# Binder replacements against an ASCH domain-containing protein

The surface covered by this 63-residue helical minibinder combined strands, helices and loops of an ASCH domain-containing protein from Parabacteroides distasonis.

Target sequence: MIKTVTLYPGRYAYICPCGHPYQVMTLYRKTSNVAVYCFACKQQTGKHIRIMDQNIDFAVNSNNKLNGTYFTALRLHDPIKYCVGNVLTVSVKQQPRGKAKIIKVNSFTIDKVNDYISCLDSGLKADEYKTIIKKTYSGKGINWDKQLLDFCLFEQIDKR

Starting binder: MKRRLTRRELRILRELEKQFAGDPDPDSPADRKVSRALREQLLLARENARRIWRILRKAIRGE

Modelled complex:
Amino acid sequence: MIKTVTLYPGRYAYICPCGHPYQVMTLYRKTSNVAVYCFACKQQTGKHIRIMDQNIDFAVNSNNKLNGTYFTALRLHDPIKYCVGNVLTVSVKQQPRGKAKIIKVNSFTIDKVNDYISCLDSGLKADEYKTIIKKTYSGKGINWDKQLLDFCLFEQIDKR
Amino acid sequence: MKRRLTRRELRILRELEKQFAGDPDPDSPADRKVSRALREQLLLARENARRIWRILRKAIRGE
């Protein structure tokens, strides 16, 4: 069964079952159940294609960090999305604000979140921030002893 | 306003640099950009809340 998702304007990353990665631009909000043509294997490969937006959304502008040229984010490990050089659309409550490029990533388990990281990223103490992270991803069955988080440093390159 | 960091703030900046898994190479333009970015973010944090400053000050003392 092909599931439908709501796509906001932006670039979406796909990985064909053959292993070939590619990206597709979505120009306007739509519902999608799209199989995507892969130039490497010459097939519509939608069954095993991973759909991933090139958007980083924030529930709030924590610590006003999105007002500066540079900001950090801490997200579940996703090395296709969170890699140096990748440009993401920045949004707050899914309202686009601009674009930012990842200039550095460090990956670690949640136990490495200390007061330096949490204060810079959220304005909270480490214990408070770790509790919020675990709550945000509750229901996913995450083993926090092994789950990597990606601590990303962004440079805003286009702000509205 | 002043864009200079105090000695304590410079120490905090060095700890933040360590959180990005590296010994920064001062001759590397990429590493200098990371250090500059963290400096700018720290300065923004300093302007926005005394609570943030208290948390960072306490963390540096606990070393």

The binder's first helix lay against target Y116, I117 and F151, its second crossed target Y70, F71 and L153, and its third reached target N63, Y116 and C119. Each trial made one replacement in the best design so far, initially the starting binder. Nothing here was measured: all structures and outcomes were computed.

## Trial 1: R51Q

For the R51Q variant, predicted binding was about the same as for the starting binder. R51, in the binder's third helix, had formed a salt bridge with target E128, whereas the neutral glutamine made no steady contact. Binder I60 also lost a backbone hydrogen bond to target Y116. Neither link seemed essential, and the replacement was not kept.

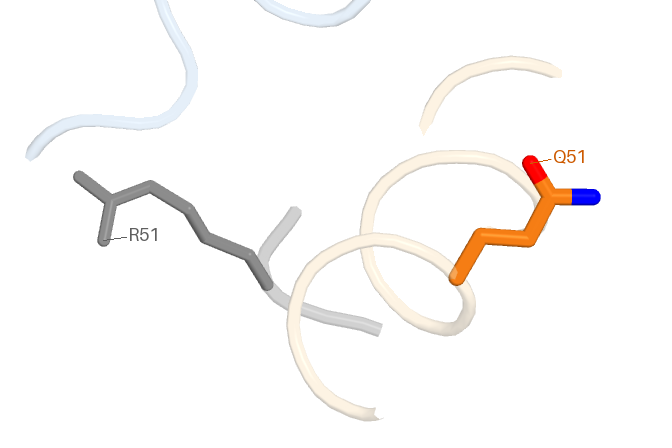
R51Q, with the old binder laid onto the new pose, the old side chain gray and the new one orange; target residues, blue in the close-ups, are too distant to appear. Only one of the repeated predictions is pictured each time, with dashes for its possible hydrogen bonds; only those that persist from model to model count as bonds in the text.

## Trial 2: R51N

After R51N, the binder was predicted to hold the target about as tightly as before, so arginine stayed. The short asparagine only grazed target G123 and gave up the salt bridge. Binder I60 again lost its hydrogen bond, while binder Q19 gained contact with target F151. Both neutral substitutes suggested that this charge pair added little, as is common where water competes for the charges.

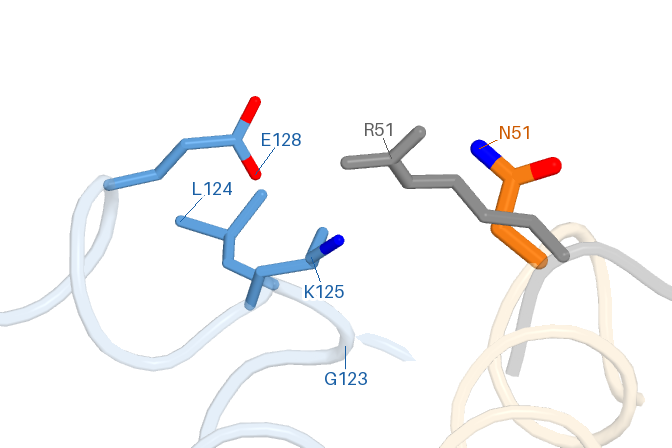
R51N with target G123, L124, K125 and E128.

## Trial 3: I55L

The predicted effect of I55L was neither stronger nor weaker binding, and it was set aside. In the third helix, isoleucine had touched target D115, C119, L124 and K125; the differently branched leucine retained only K125. Binder I60 lost its hydrogen bond, but binder I12 reached target Y116, which may have offset the losses.

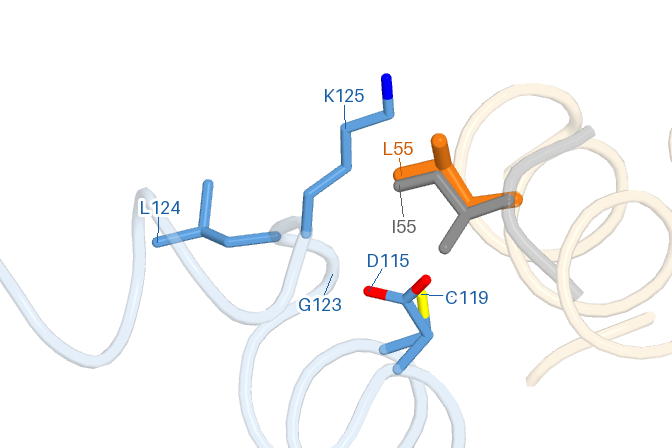
I55L with target D115, C119, G123, L124 and K125.

## Trial 4: A37L

With A37L, the complex was expected to form far less readily, and alanine was retained. Its methyl group, on the binder's second helix, had rested against target Y70 and L153. The leucine variant could not be placed reliably on the target, so its contacts were unknown. A plausible inference was that the helix sat too close to the target here to admit a larger side chain.

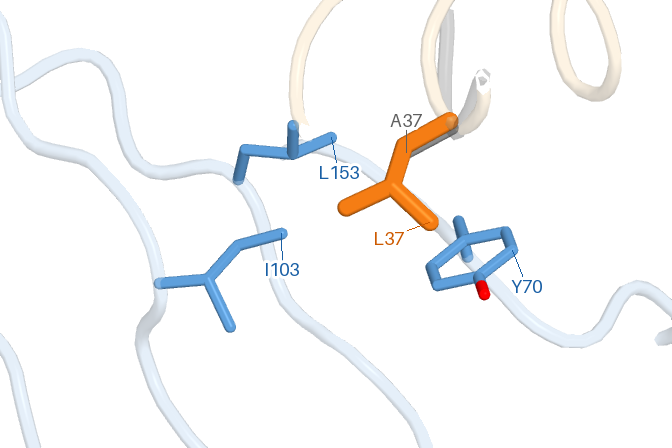
A37L with target Y70, I103 and L153.

## Trial 5: A37V

For the A37V variant, the modelled interface bound far worse, and the replacement was discarded. Alanine's fit against target Y70 and L153 again gave way to an uncertain binding arrangement. Valine is smaller than leucine, but it branches next to the backbone, which makes it awkward both in tight spaces and in helices.

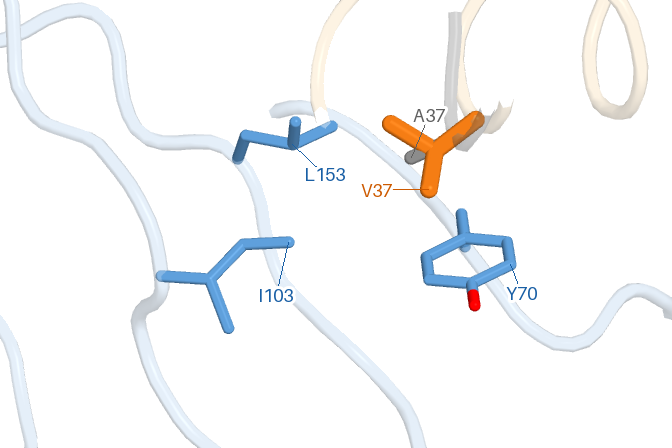
A37V with target Y70, I103 and L153.

## Trial 6: A37M

After A37M, the binder was predicted to hold on more loosely than the best design so far, which remained the starting binder. The decline was smaller than with leucine or valine, perhaps because unbranched methionine bends more easily, but its position too was uncertain. All three results fitted a space beside target Y70 and L153 with little room beyond a methyl group.

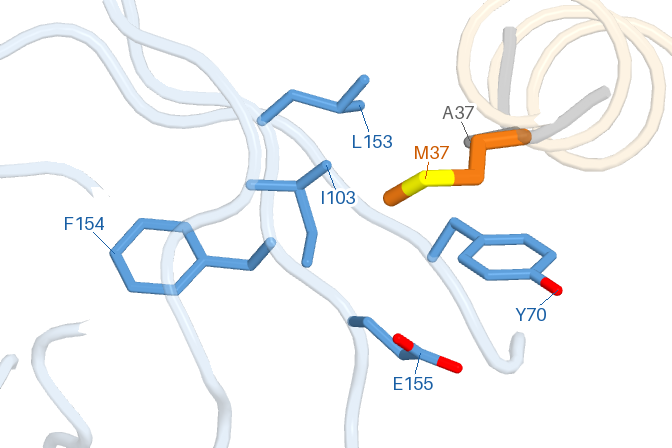
A37M with target Y70, I103, L153, F154 and E155.

## Trial 7: Q19A

The computed effect of Q19A was stronger binding, and the variant became the best design so far. Glutamine, in the first helix, had hydrogen-bonded to target N114 and leaned on target I117. Alanine lost that bond but kept the I117 contact and a backbone hydrogen bond to target N106. It also met target F151, while binder I12 gained contact with target Y116. A small, helix-favoring residue may have let the helix settle against these nonpolar groups, outweighing the lost polar link.

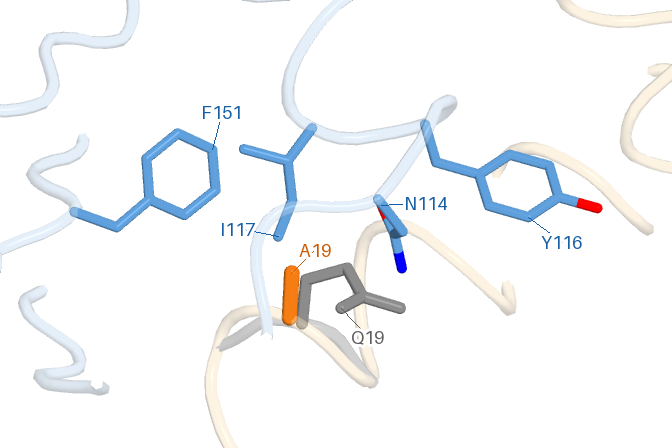
Q19A with target N114, Y116, I117 and F151.

## Trial 8: V34Y

With V34Y added to the Q19A design, the complex was predicted to form far less readily, so valine stayed. It had bridged target K104 and L153 from the second helix, whereas tyrosine touched only K104. The lost contact alone hardly explained so large a decline; the bulky ring may have been difficult to accommodate against the target's strands.

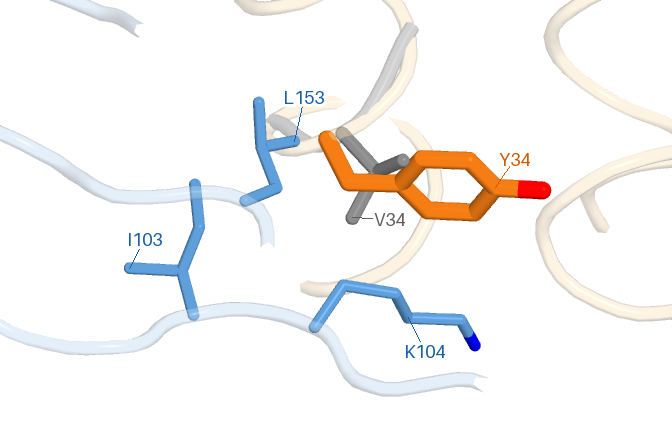
V34Y with target I103, K104 and L153.

## Trial 9: K33N

For the K33N variant, computed binding was essentially unchanged, and it was not carried forward. In the second helix, lysine had formed a salt bridge with target E155 but also lay near the like charge of target K101. Asparagine removed both attraction and repulsion and just brushed target I103, while binder D31 gained a salt bridge with target K104. These changes may have roughly cancelled.

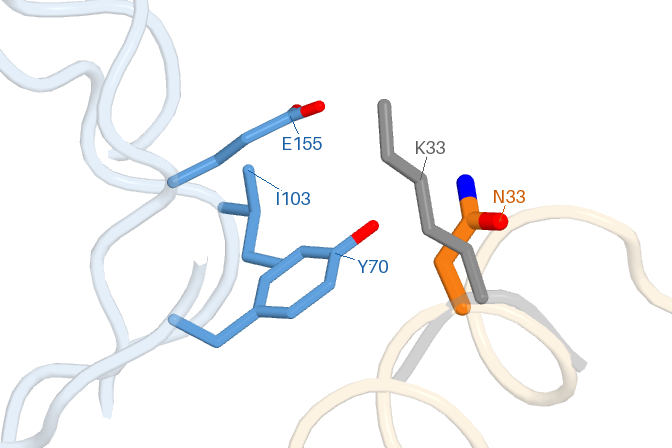
K33N with target Y70, I103 and E155.

## Trial 10: I52A

After I52A, the binder was predicted to grip the target more tightly, making Q19A+I52A the best design so far. From the third helix, isoleucine had pressed against target N63, C119 and G123, all of which alanine touched only lightly. Elsewhere, binder A49 gained contact with target N63, and binder K33 with target I103. Removing bulk from a site lined by polar and small residues may have allowed the binder to seat itself better.

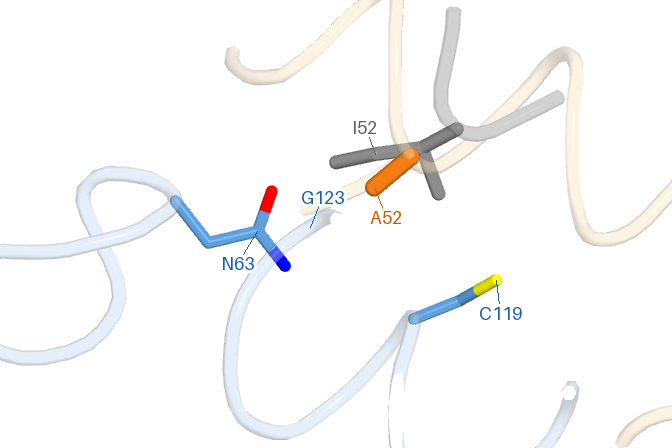
I52A with target N63, C119 and G123.

## Trial 11: L38Q

The predicted effect of L38Q was much weaker binding, and leucine was retained. It had made a nonpolar contact from the second helix to target L153, whereas the glutamine variant had no dependable placement. Burying an amide without hydrogen-bond partners is costly, which could explain why a polar residue fared poorly here.

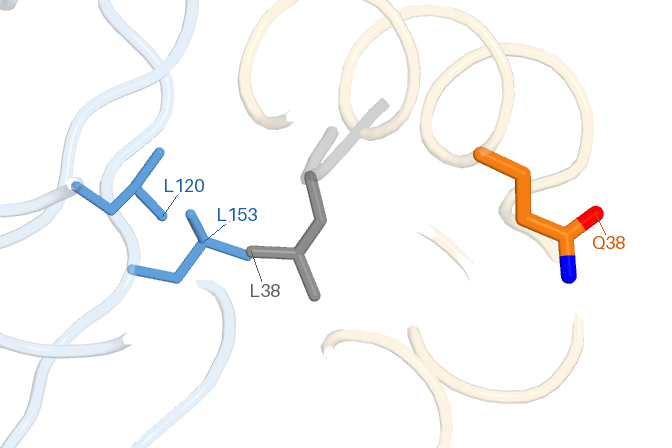
L38Q, with the variant laid onto the earlier design's pose, beside target L120 and L153.

## Trial 12: Q41F

With Q41F, the complex was expected to form more readily, and Q19A+I52A+Q41F became the best design so far. Glutamine, in the second helix, had touched target F71 and L120 and hydrogen-bonded to target T72. Phenylalanine gave up the bond but lay against all of these and target Y70. Its ring probably suited this aromatic and aliphatic patch better than an amide did.

The wider interface shifted too. Binder A21, L42 and A52 gained contact with target N106, L120 and C119, respectively. Binder L16, K33 and V34 lost their respective contacts with target Y116, I103 and L153.

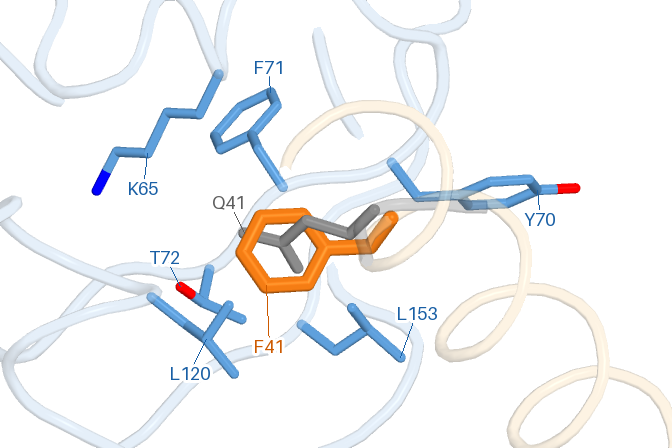
Q41F with target K65, Y70, F71, T72, L120 and L153.

## Trial 13: R57K

For the R57K variant, the interface was predicted to bind no differently, and arginine stayed. Neither side chain at this third-helix position touched the target steadily, and the positive charge was preserved. Binder R51 lost its salt bridge with target E128 and a hydrogen bond to the backbone of target G123, again suggesting that its links were dispensable.

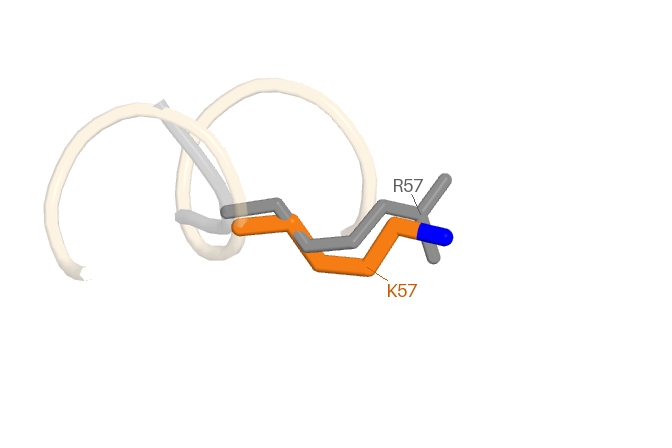
R57K, with no target residue near enough to be drawn.

## Trial 14: E15Q

After E15Q, the modelled binder held on about as tightly as the best design so far, which was left unchanged. Both glutamate and glutamine rested against target Y116 from the first helix. They have nearly the same length and shape, so the negative charge appeared unimportant to this contact.

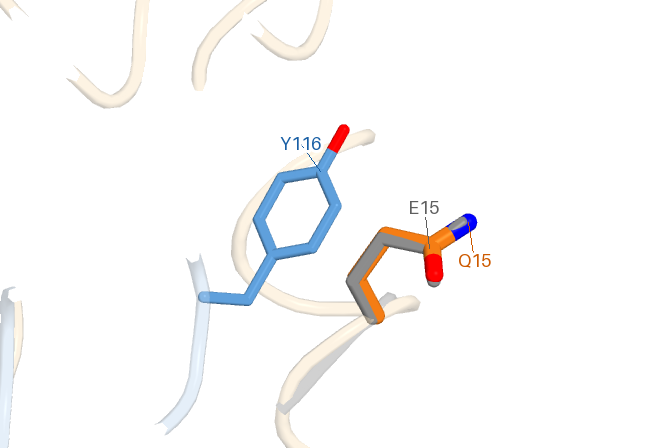
E15Q with target Y116.

## Trial 15: L44I

The expected effect of L44I was no real change in binding strength, and it was not adopted. Leucine, in the second helix, had lain against target K65. Isoleucine instead skimmed target N64 and G68, while binder N48 gained contact with target N64. This fairly polar region seemed to accept either shape.

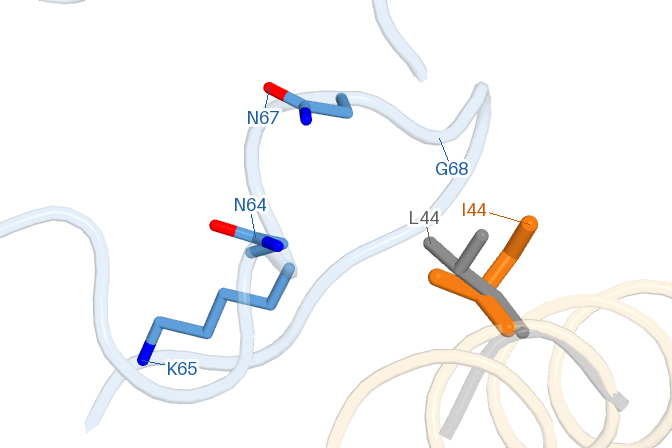
L44I with target N64, K65, N67 and G68.

## Trial 16: L38F

With L38F, the complex was predicted to form less readily, so leucine again stayed. Phenylalanine preserved the contact with target L153, but binder A21 lost touch with target N106. Taken with L38Q, this suggested that the site needed the right shape as well as nonpolar character, and that the larger ring may have nudged the binder out of place.

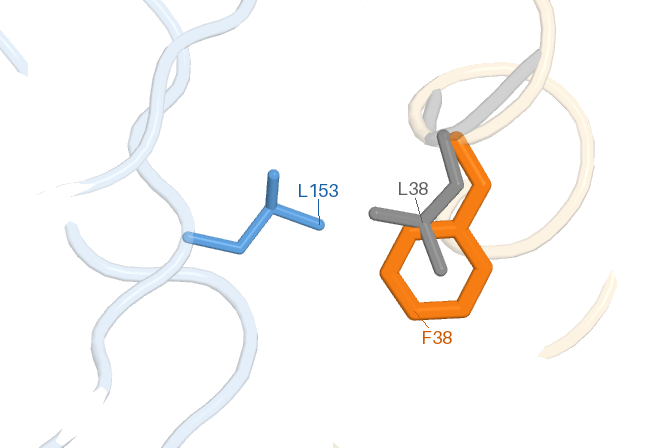
L38F with target L153.

## Trial 17: E15D

For the E15D variant, predicted binding was worse, and glutamate was retained. Aspartate kept the contact with target Y116 and even added a hydrogen bond to it, but binder I12 lost contact with that tyrosine. Since glutamine had been tolerated, the shorter side chain or aspartate's poorer fit in helices was a likelier cause than anything involving charge.

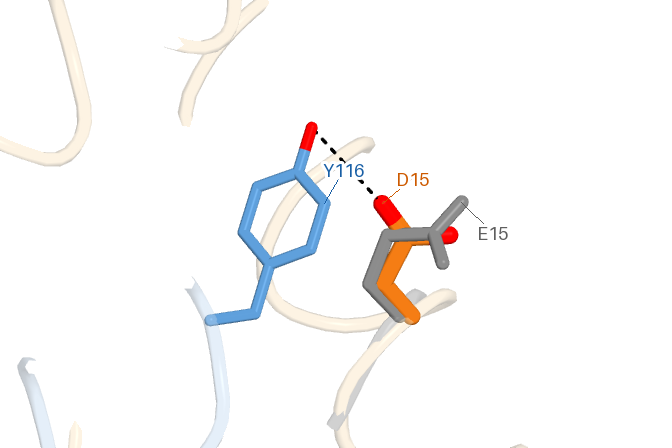
E15D with target Y116.

## What the target wants from a binder

The best design overall was Q19A+I52A+Q41F. It was predicted to bind far better than the starting binder, with a confidently modelled interface.

Final binder: MKRRLTRRELRILRELEKAFAGDPDPDSPADRKVSRALREFLLLARENARRAWRILRKAIRGE

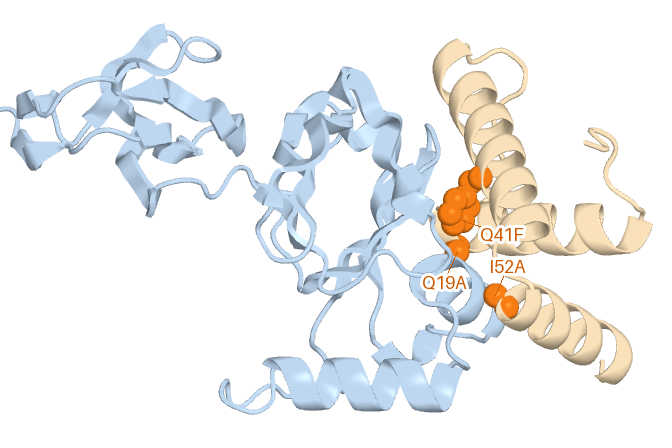
The final complex, with the target pale blue, the binder pale orange and the side chains that differ from the start as orange spheres.

The predictions favored a nonpolar interface with side chains sized to each site. On the binder's second helix, that meant an aromatic ring at 41 against target Y70, F71, T72 and L120, leucine at 38 against target L153, and compact valine and alanine at 34 and 37. Alanine was also preferred at binder 19, beside target I117 and F151, and at binder 52, beside target C119.

Binder F20 lay against target T72, K104 and F151 through L153, and binder L56 against target Y116, C119 and L120, though neither was varied. At binder 15, glutamate and glutamine suited target Y116 similarly. The salt bridges from binder K33 and R51 appeared optional, and conservative replacements at binder 44, 55 and 57 made little predicted difference.

The predictions argued against enlarging binder 37, placing tyrosine at 34, putting glutamine or phenylalanine at 38, or shortening 15 to aspartate. Across these trials, close fit appeared to matter more than side-chain hydrogen bonds.